Sequence Changes in a Minibinder against Thiamine Phosphate Synthase

The target was thiamine phosphate synthase from Alphaproteobacteria, possibly represented by a single domain of the protein.

Target sequence: MAILPHLRRGSGVVLRDYDAGDRAAFAQKMAHMTRMHGLFLLVAGDAALAQKTGAQGLHLPQWQLLRMGRTQVGRLRAICGPGAILTAAAHDRTALRHAAYLGVDAAFISPVFSTSSHPQAVSLGPHRLARLMEATNIPVYALGGLNSQTMRRLPPGLAGCAAISGFADPLSRRAFLGNF

Starting binder sequence, 76 residues: MVRPIREELAREQVEELIRQARRAGRPRLAREFERAFRRMRRNPRGLLRGLFRILRRAARRGFPARSPGMILDYRR

The predicted pose of the binder on its target:
């Protein structure tokens, strides 16, 4: 949470911590902290938790997105409320098409560039990212391997950039924070 | 119950888009963003969804929105 005070006001936070046990307590603390710093909160995977904490929306990891139909999404939206947004991880044309079918408000595409966090994953690169963006009308956030150098290679037209908290590299943190 | 975001947060994001459109020599687009924000304000419970629709429009026009940054908090 140390990065939260440094985010531009109006930025969002996605809580992806799926660990059982004390997740609810952590989510409540995150909801308090994001409100204090003028941020909005999305809770990943759990609509009831999103509603309980007063989060501004729900985030679906790709595996969950792909298992959803419109009826299930309707139930999730009813739990979260009419003002809530729905975002999803969607890394290929099939997932993006399904996200559009479900009425997802924004998509996260990753990994765009190589990362040490996921060394096995094949990164898309800026050209494949651009082609995926052309194939969808959903606002796209780029994630994966973003730093001061790679951000210059991004195609135009992204809704924004996303990062995993805990960047070890100070220059990457500065570049990310400067582009909010 | 979902807590709506405060209007000033959405305003800051849209004002940045307006400034970008003006700097790019696109005053008609800047006015389009202004009108979209005015419509969005009439539904404060849907303000965040309205903001994302404006960001979608900006993205389709090739503007790199200074959109809300997303931080995936994977650890405690």
């Amino acid at each position: 949470m140390a990065i939260l005070p440094h985010l531009r006001r109006g930025s969002g936070v996605v809580l992806r911590d799926y660990d059982a046990g004390d997740r609810a307590a952590f989510a409540q603390k995150m909801a308090h902290m994001t409100r204090m710093h003028g941020l909005f909160l999305l809770v990943a995977g759990d609509a009831a938790l999103a509603q309980k904490t007063g989060a501004q929306g729900l985030h679906l990891p790709q595996w969950q997105l792909l298992r959803m139909g419109r009826t299930q999404v309707g139930r999730l939206r009813a739990i979260c409320g009419p003002g809530a947004i729905l975002t999803a991880a969607a890394h290929d044309r099939t997932a993006l098409r399904h996200a559009a079918y479900l009425g997802v408000d924004a998509a996260f595409i990753s990994p765009v560039f190589s990362t040490s966090s996921h060394p096995q994953a094949v990164s898309l690169g800026p050209h494949r990212l651009a082609r995926l963006m052309e194939a969808t009308n959903i606002p796209v956030y780029a994630l994966g391997g973003l730093n001061s150098q790679t951000m210059r290679r991004l195609p135009p037209g992204l809704a924004g950039c996303a990062a995993i908290s805990g960047f070890a590299d100070p220059l990457s943190r500065r570049a990310f924070l400067g582009n909010f | 119950m979902v807590r709506p975001i405060r209007e000033e947060l959405a305003r800051e994001q849209v004002e940045e888009l307006i400034r970008q459109a003006r700097r790019a020599g696109r005053p008609r687009l800047a006015r389009e963003f202004e009108r979209a924000f005015r419509r969005m304000r009439r539904n404060p419970r849907g303000l965040l969804r309205g903001l994302f629709r404006i960001l979608r429009r900006a993205a389709r026009r090739g503007f790199p929105a200074r959109s809300p940054g997303m931080i995936l908090d994977y650890r405690r």

All structures and binding outcomes described here were computed from predicted complexes and their interfaces; none has been measured.

The first variant combined E16R, F52A and D73S, and the model suggested that these replacements left affinity for the target about where it was. The starting sequence therefore remained the working design. Binder residue 16, on helix 1, had touched nothing, and as arginine it came near the target's R8, which is also positive. On helix 3, F52 had lain against the target's F40, I85, A106 and Y141, whereas A52 reached only P139. In the binder's C-terminal strand, D73 had paired through its backbone with the target's V14, and S73 made only light contact there. The binder also shifted, and its R6 gained a salt bridge with the target's D105, which may have offset some of the lost nonpolar contact.

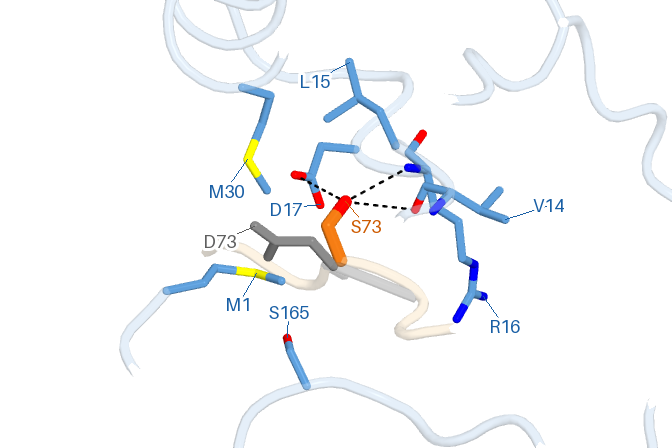
Close-up of D73S, with the old side chain in gray, the new one in orange and target residues, including V14, R16 and S165, in blue. Only one of the repeated predictions is pictured each time, with dashes for its possible hydrogen bonds; the text goes by what most predictions agree on, which may be fewer bonds.

With G69N and D73R swapped in together, the binder was predicted to end up a stronger binder than the working design. Both replacements were carried forward. Residue 69 lies in the loop before the C-terminal strand. N69 kept the backbone hydrogen bonds that G69 had made to the target's S11 and G12, and its side chain added contact with F176 and F180. R73 kept the backbone pairing with V14 and extended it to R16, D17 and S165. The added contacts may account for the gain, but the two replacements were not separated.

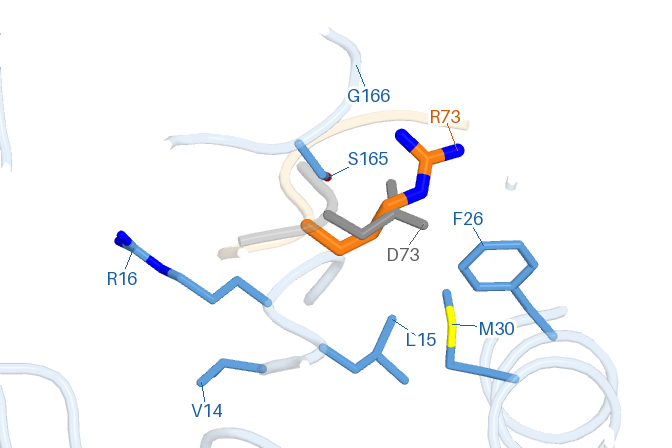
Close-up of D73R, with target residues V14, R16, D17's neighbor L15 and S165 among those drawn.

Predicted binding to the target was next examined for L48V, P68W and L72M, and the result was a loss relative to the working design. None of the three was kept. L48, on helix 3, had rested against the target's F40, Q56 and I85; the smaller V48 held only I85. In the loop, P68 had touched G10 and S11, while W68 merely grazed G160 and C161. L72, in the strand, had lain against V14, R16 and F108 and paired with A163, but M72 made only slight contact with V14, R16 and I164. The loss probably reflects reduced nonpolar contact, though its division among the three positions is unknown.

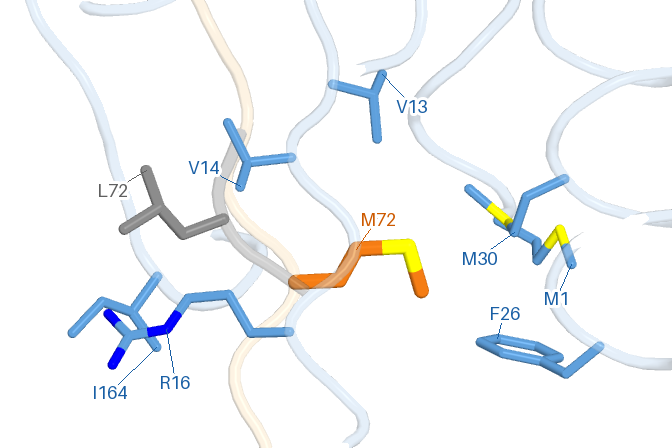
Close-up of L72M, with target residues V14, R16 and I164 among those drawn.

The model suggested that S67D, N69T and I71L together left affinity for the target lower than before, and the working design was unchanged. The side chain of S67 had hydrogen-bonded to the backbone of the target's A159, whereas D67 only brushed G178 and N179. T69 took over a side-chain bond to A159 but gave up N69's contacts with F176 and F180. L71 moved from L7, S165 and F176 to a nonpolar group including V13, F108 and Y141, and its backbone pairing changed from G12 and V14 to C161 and A163. The new contacts evidently did not compensate, perhaps because those of N69 and P68 were lost.

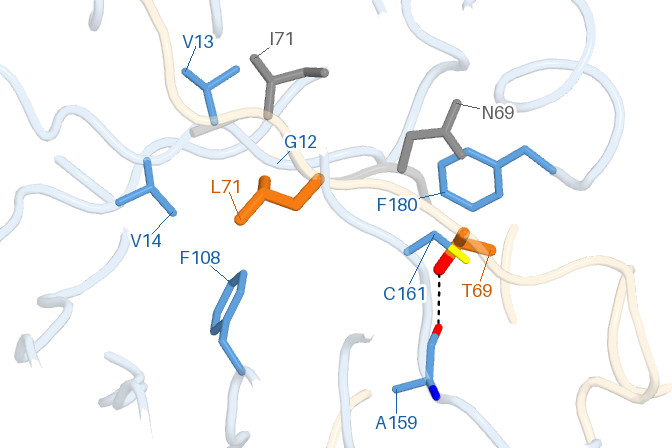
Close-up of I71L and N69T, with target residues G12, F108, A159, C161 and F180 among those drawn.

With L9F and F52K swapped in, the binder was predicted to end up a far weaker binder, and neither replacement was retained. On helix 1, L9 had touched the target's R9 and G38; F9 instead reached F40, I85 and Y141, three residues that F52 had previously covered. K52 hydrogen-bonded to the backbone of M133 and T136 and lay against N137. The whole binder shifted, and V2 lost its contacts with A55, Q56 and C80. A likely reason is that a charged lysine could not replace phenylalanine on a nonpolar surface, even with another aromatic nearby.

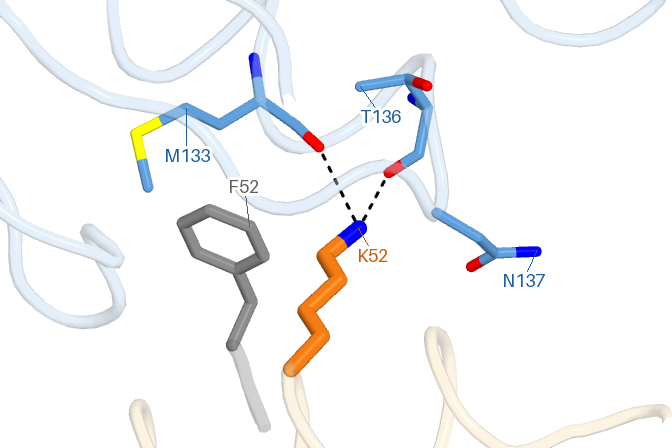
Close-up of F52K, with the old binder laid onto the new pose and target residues M133, T136 and N137 drawn.

Predicted binding was then examined for the L48K and N69R variant, and the result was a loss relative to the working design, which stood as before. K48 gained a salt bridge with the target's D105 and a hydrogen bond to the backbone of A84, but it also sat near the positive R77 and no longer touched F40 or Q56. R69 lost the backbone bonds to S11 and G12 and the contacts with F176 and F180, leaving only a light touch on C161. The new salt bridge apparently did not repay these losses, although the pair does not show which replacement cost more.

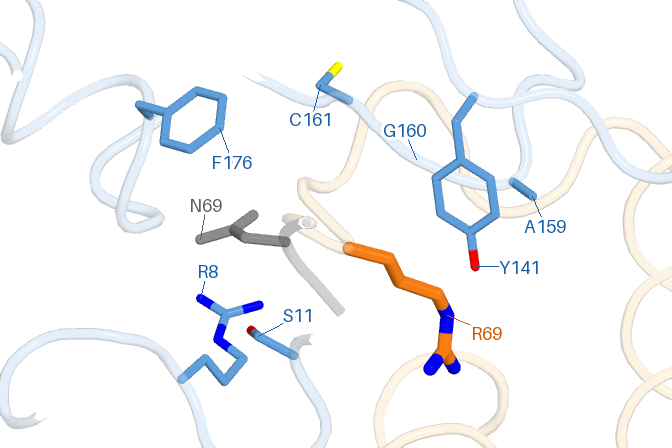
Close-up of N69R, with target residues S11, C161 and F176 among those drawn.

The model suggested that L72F and Y74F left affinity for the target about where it was, so the working design was not altered. Both positions lie in the C-terminal strand. F72 reached a broader nonpolar group than L72 had, including the target's F40, L42, F108 and Y141. F74 likewise extended from R16 and I164 to V14, H59, F108, L143 and A162. The binder shifted at the same time, and V2 lost contacts with A55 and C80, which may have cancelled the benefit of the larger aromatic contact.

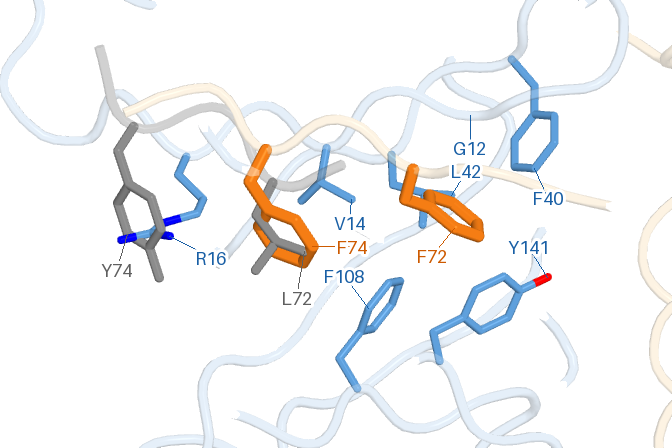
Close-up of L72F and Y74F, with the old binder laid onto the new pose and target residues including F40, L42, F108 and Y141 drawn.

With L48E, R66N and R76K swapped in, the binder was predicted to end up a far weaker binder, and all three were set aside. In the working design, L48 lay against the target's F40, Q56 and I85, R66 sat near the positive R8, and R76 formed salt bridges with D17 and D22 while covering F26. The prediction gave no reliable placement for the variant, so its new contacts cannot be described. Placing a negative glutamate against the nonpolar F40 and I85 is a plausible cause, but it was not isolated.

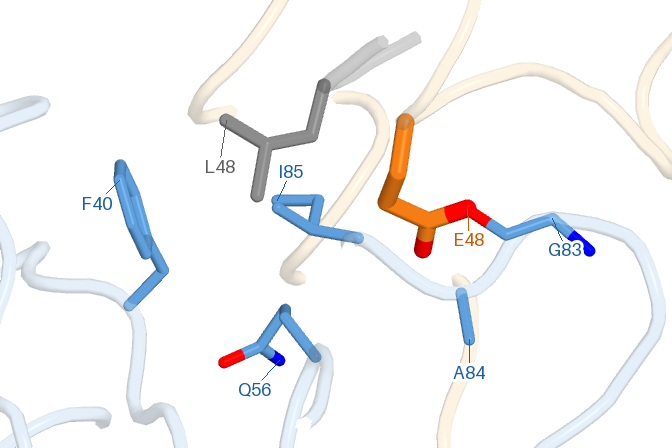
Close-up of L48E, with target residues F40, Q56, G83, A84 and I85 drawn.

Predicted binding to the target was examined for R49K and F52Q, and the result was a large loss relative to the working design. Neither was adopted. Both residues are on helix 3. R49 had formed a salt bridge with the target's D105 and lain against I85, despite the nearby positive R77, and F52 had covered F40, I85, A106 and Y141. Again no dependable pose was predicted, so the contacts of K49 and Q52 are unknown. Because lysine keeps the positive charge, the polar glutamine at a nonpolar site is the more likely source of the loss.

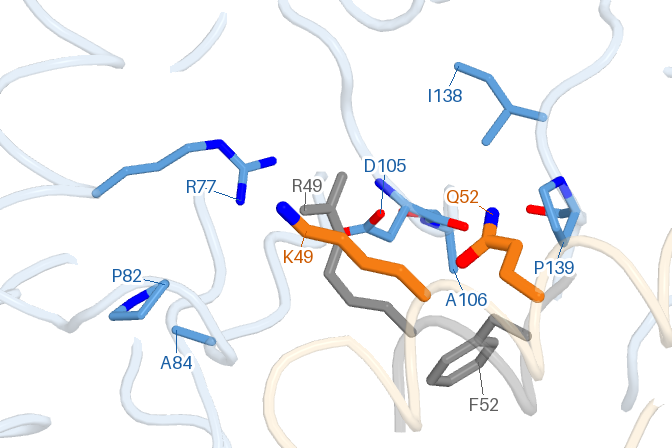
Close-up of F52Q and R49K, with the variant laid onto the earlier design's pose and target residues including D105, A106 and P139 drawn.

The model suggested that M1S and E12F left affinity for the target lower than before, and the working design stayed as it was. At the N-terminus, M1 had only grazed the target's Q51, G54 and C80, and S1 touched nothing. On helix 1, E12 had formed a salt bridge with R9, while F12 simply lay against that residue. The binder also shifted, with V2 losing contacts with A55, Q56 and C80. Loss of the opposite charge facing R9 may have contributed.

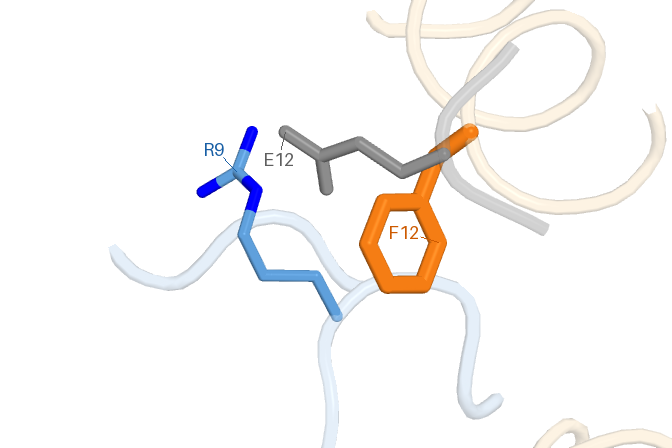
Close-up of E12F, with target residue R9 drawn.

With L9I, R45A and R73D swapped in, the binder was predicted to end up a far stronger binder than the working design. All three were carried forward, returning residue 73 to the aspartate of the starting sequence. I9 kept L9's contacts with the target's R9 and G38, and A45, in a loop, made about as little contact as R45 had. D73 lost R73's backbone bonds to V14, R16, D17 and S165 and touched that region only lightly. A negative residue may suit the positive R16 better than arginine did, but the contacts do not explain so large a gain.

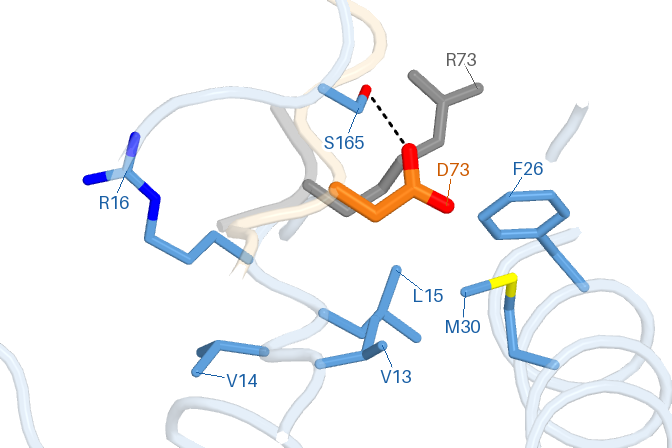
Close-up of R73D, with target residues V14, R16 and S165 among those drawn.

Predicted binding was next examined for A36G and M40E, and the result was a gain over the working design. Both were carried forward. The two residues lie on helix 2 and touched no part of the target either before or after replacement. Elsewhere, the binder's R76 gained contact with the target's D17, R19 came near the positive R8, and V2 lost C80. These small changes do not explain the gain.

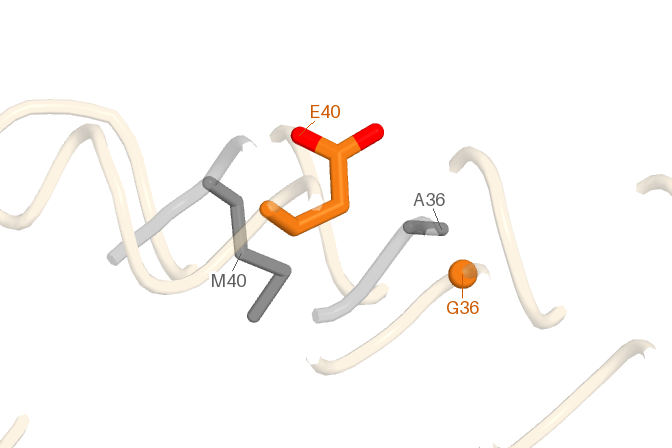
Close-up of A36G and M40E, with no target residue close enough to be drawn.

The model suggested that F63H and Y74E left affinity for the target far lower than before, and neither entered the working design. H63, in a loop, grazed the target's G157 just as F63 had. Y74 had paired through its backbone with V14 and R16 and covered F26, M30 and S165. E74 exchanged these contacts for a salt bridge with R16 and contact with I164, and the binder shifted. One new salt bridge probably could not replace the aromatic contact and strand pairing lost at position 74.

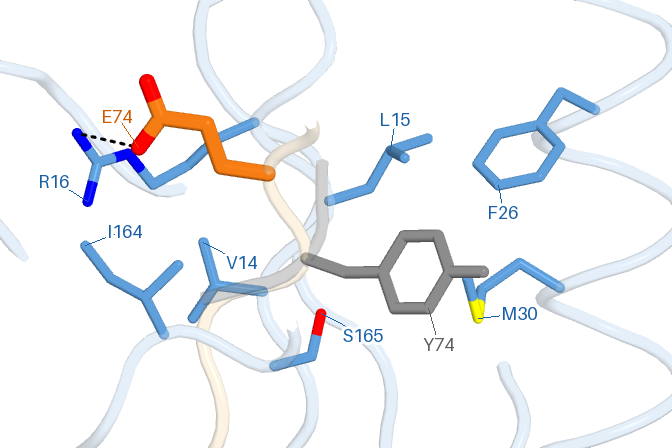
Close-up of Y74E, with target residues V14, R16, F26, M30 and I164 among those drawn.

With P64V, Y74D and R75Y swapped in, the binder was predicted to end up a weaker binder, and the working design was kept. V64, in the loop, touched P156 and G157 but lost P64's backbone pairing with G157. D74 formed a salt bridge with the target's R16 while giving up the contacts Y74 had made with F26, M30 and S165. R75 had lain against R16 despite their like charges and bonded through its backbone to S165; Y75 only brushed D17. As with glutamate, the charge gained at position 74 may not have repaid the lost aromatic contact, though three changes were made at once.

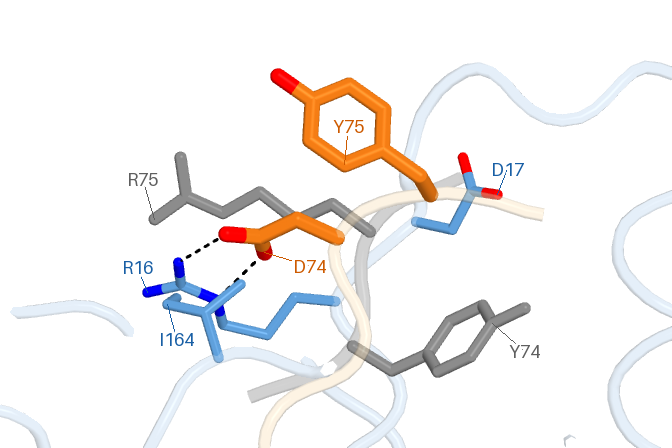
Close-up of Y74D and R75Y, with the old binder laid onto the new pose and target residues R16, D17 and I164 drawn.

Predicted binding to the target was examined for R56L and I71V, and the result was a large loss relative to the working design. Both were discarded. On helix 3, L56 exchanged N137 for A106 and Y141 and kept R56's contact with P139. By this stage I71 lay against the target's G12, F40, F108, Y141 and A162 and paired with C161 and A163. V71 instead touched L7 and S165 and paired with G12 and V14, while the binder shifted. The smaller valine may have filled the nonpolar site less well, but the effect of R56L was not separated.

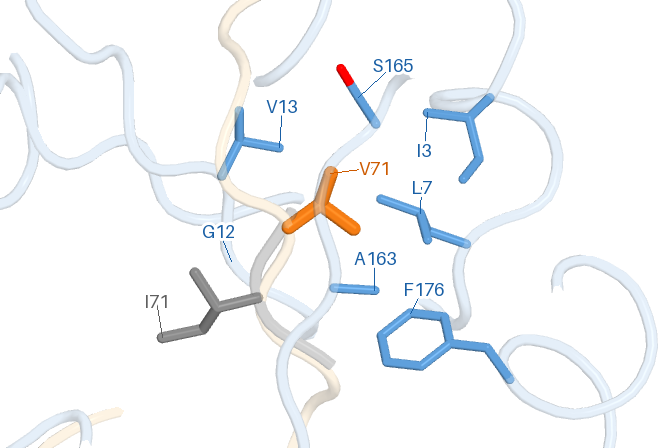
Close-up of I71V, with target residues L7, G12, A163 and S165 among those drawn.

The model suggested that P64E and A65S left affinity for the target far lower than before, and the working design did not change. E64 touched the target's P156 but lost P64's backbone pairing with G157. S65 moved from a light touch on P156 to equally light contacts with L158, A159 and G160. Nearby, F52 lost P139, S67 lost its bond to A159 and P68 lost R8. A charged glutamate beside the nonpolar P156 may have disturbed this loop.

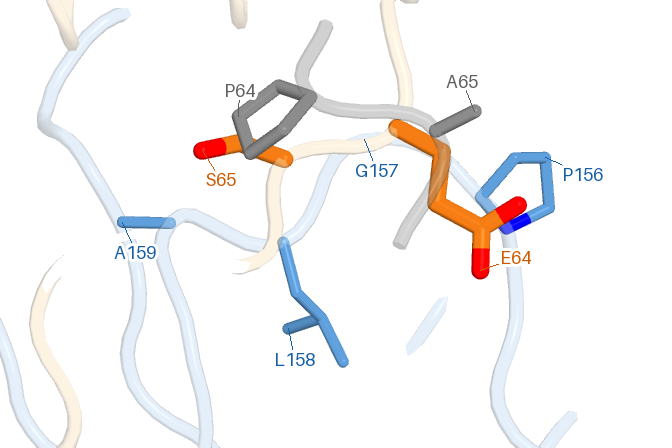
Close-up of P64E and A65S, with target residues P156, G157, L158 and A159 drawn.

With R3Y, P68F and D73N swapped in, the binder was predicted to end up a weaker binder, and none was taken up. Y3, near the N-terminus, gained contacts with the target's R35 and G54 and backbone bonds to G54 and Q56. F68 left R8 and F180 for G10, F40 and Y141. D73 had formed a salt bridge with R16 and paired with A163 and S165; N73 still touched R16 but paired only with V14. Loss of the negative charge facing R16 may have outweighed the contacts gained elsewhere.

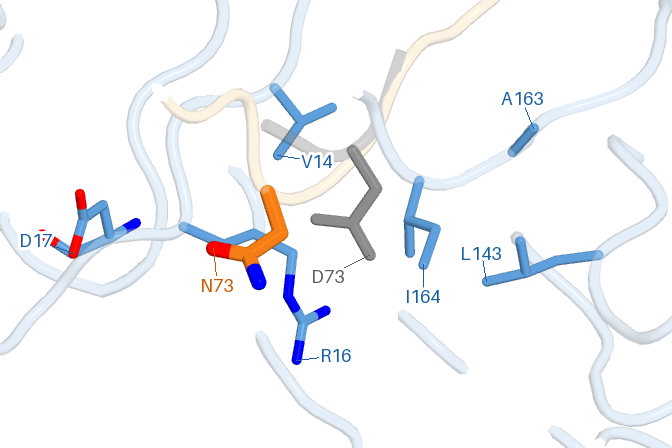
Close-up of D73N, with target residues V14, R16 and A163 among those drawn.

Predicted binding was examined for F52Y and I71F, and the result was a loss relative to the working design, which was retained. Y52 kept P139 but left the target's I85, D105, A106 and Y141 for N137, I138 and A159. F71 held every contact of I71 and added V14 and L42, with the same backbone pairing. The binder shifted, and L48 lost Q56. The added hydroxyl of tyrosine may have suited the nonpolar site poorly, since the contacts of F71 show no obvious deficit.

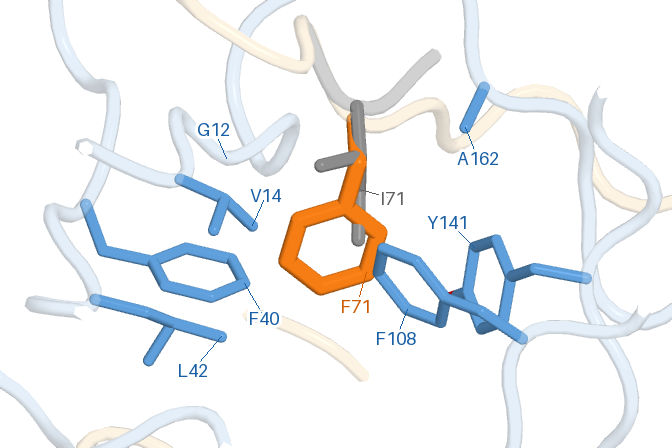
Close-up of I71F, with target residues F40, L42, F108, Y141 and A162 among those drawn.

The best design overall was therefore the one reached with A36G and M40E, which also carried L9I, R45A and G69N relative to the start. It was predicted to bind far more strongly than the starting sequence.

Final binder sequence: MVRPIREEIAREQVEELIRQARRAGRPRLAREFERGFRRERRNPAGLLRGLFRILRRAARRGFPARSPNMILDYRR

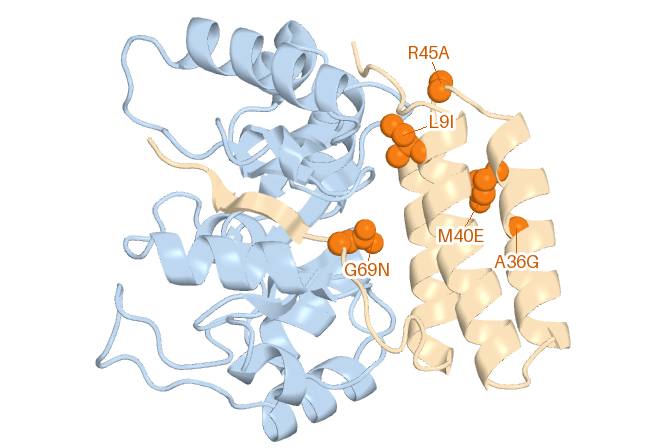
The whole final complex, with the target in pale blue, the binder in pale orange and the side chains that differ from the start as orange spheres.

For this target, the predictions favored a nonpolar helix 3 face and a well-paired C-terminal strand. Binder positions 48, 52 and 71 met the surface formed largely by the target's F40, I85, A106, F108 and Y141. Leucine, phenylalanine and isoleucine, respectively, were the best choices tried there, and variants with polar or charged residues at 48 or 52 all fell. F52A, however, was roughly neutral in company, so the need for phenylalanine is not absolute.

Charge appeared to matter most at the edges. An acid at position 73 suited the target's R16, although D73R had once accompanied a gain, and glutamate at 12 suited R9. Arginines at 49 and 76 faced D105 and the pair D17 and D22. At 74, tyrosine was preferable to an acid, while phenylalanine was tolerated alongside L72F. Proline at 64 and asparagine at 69 were also worth keeping, since every variant that replaced them lost. The predictions advise against trading nonpolar contact for a single new salt bridge, and against assuming that more contacts mean stronger binding. Because most replacements were tested in groups, these preferences remain provisional, and the gain from helix 2, away from the interface, remains unexplained.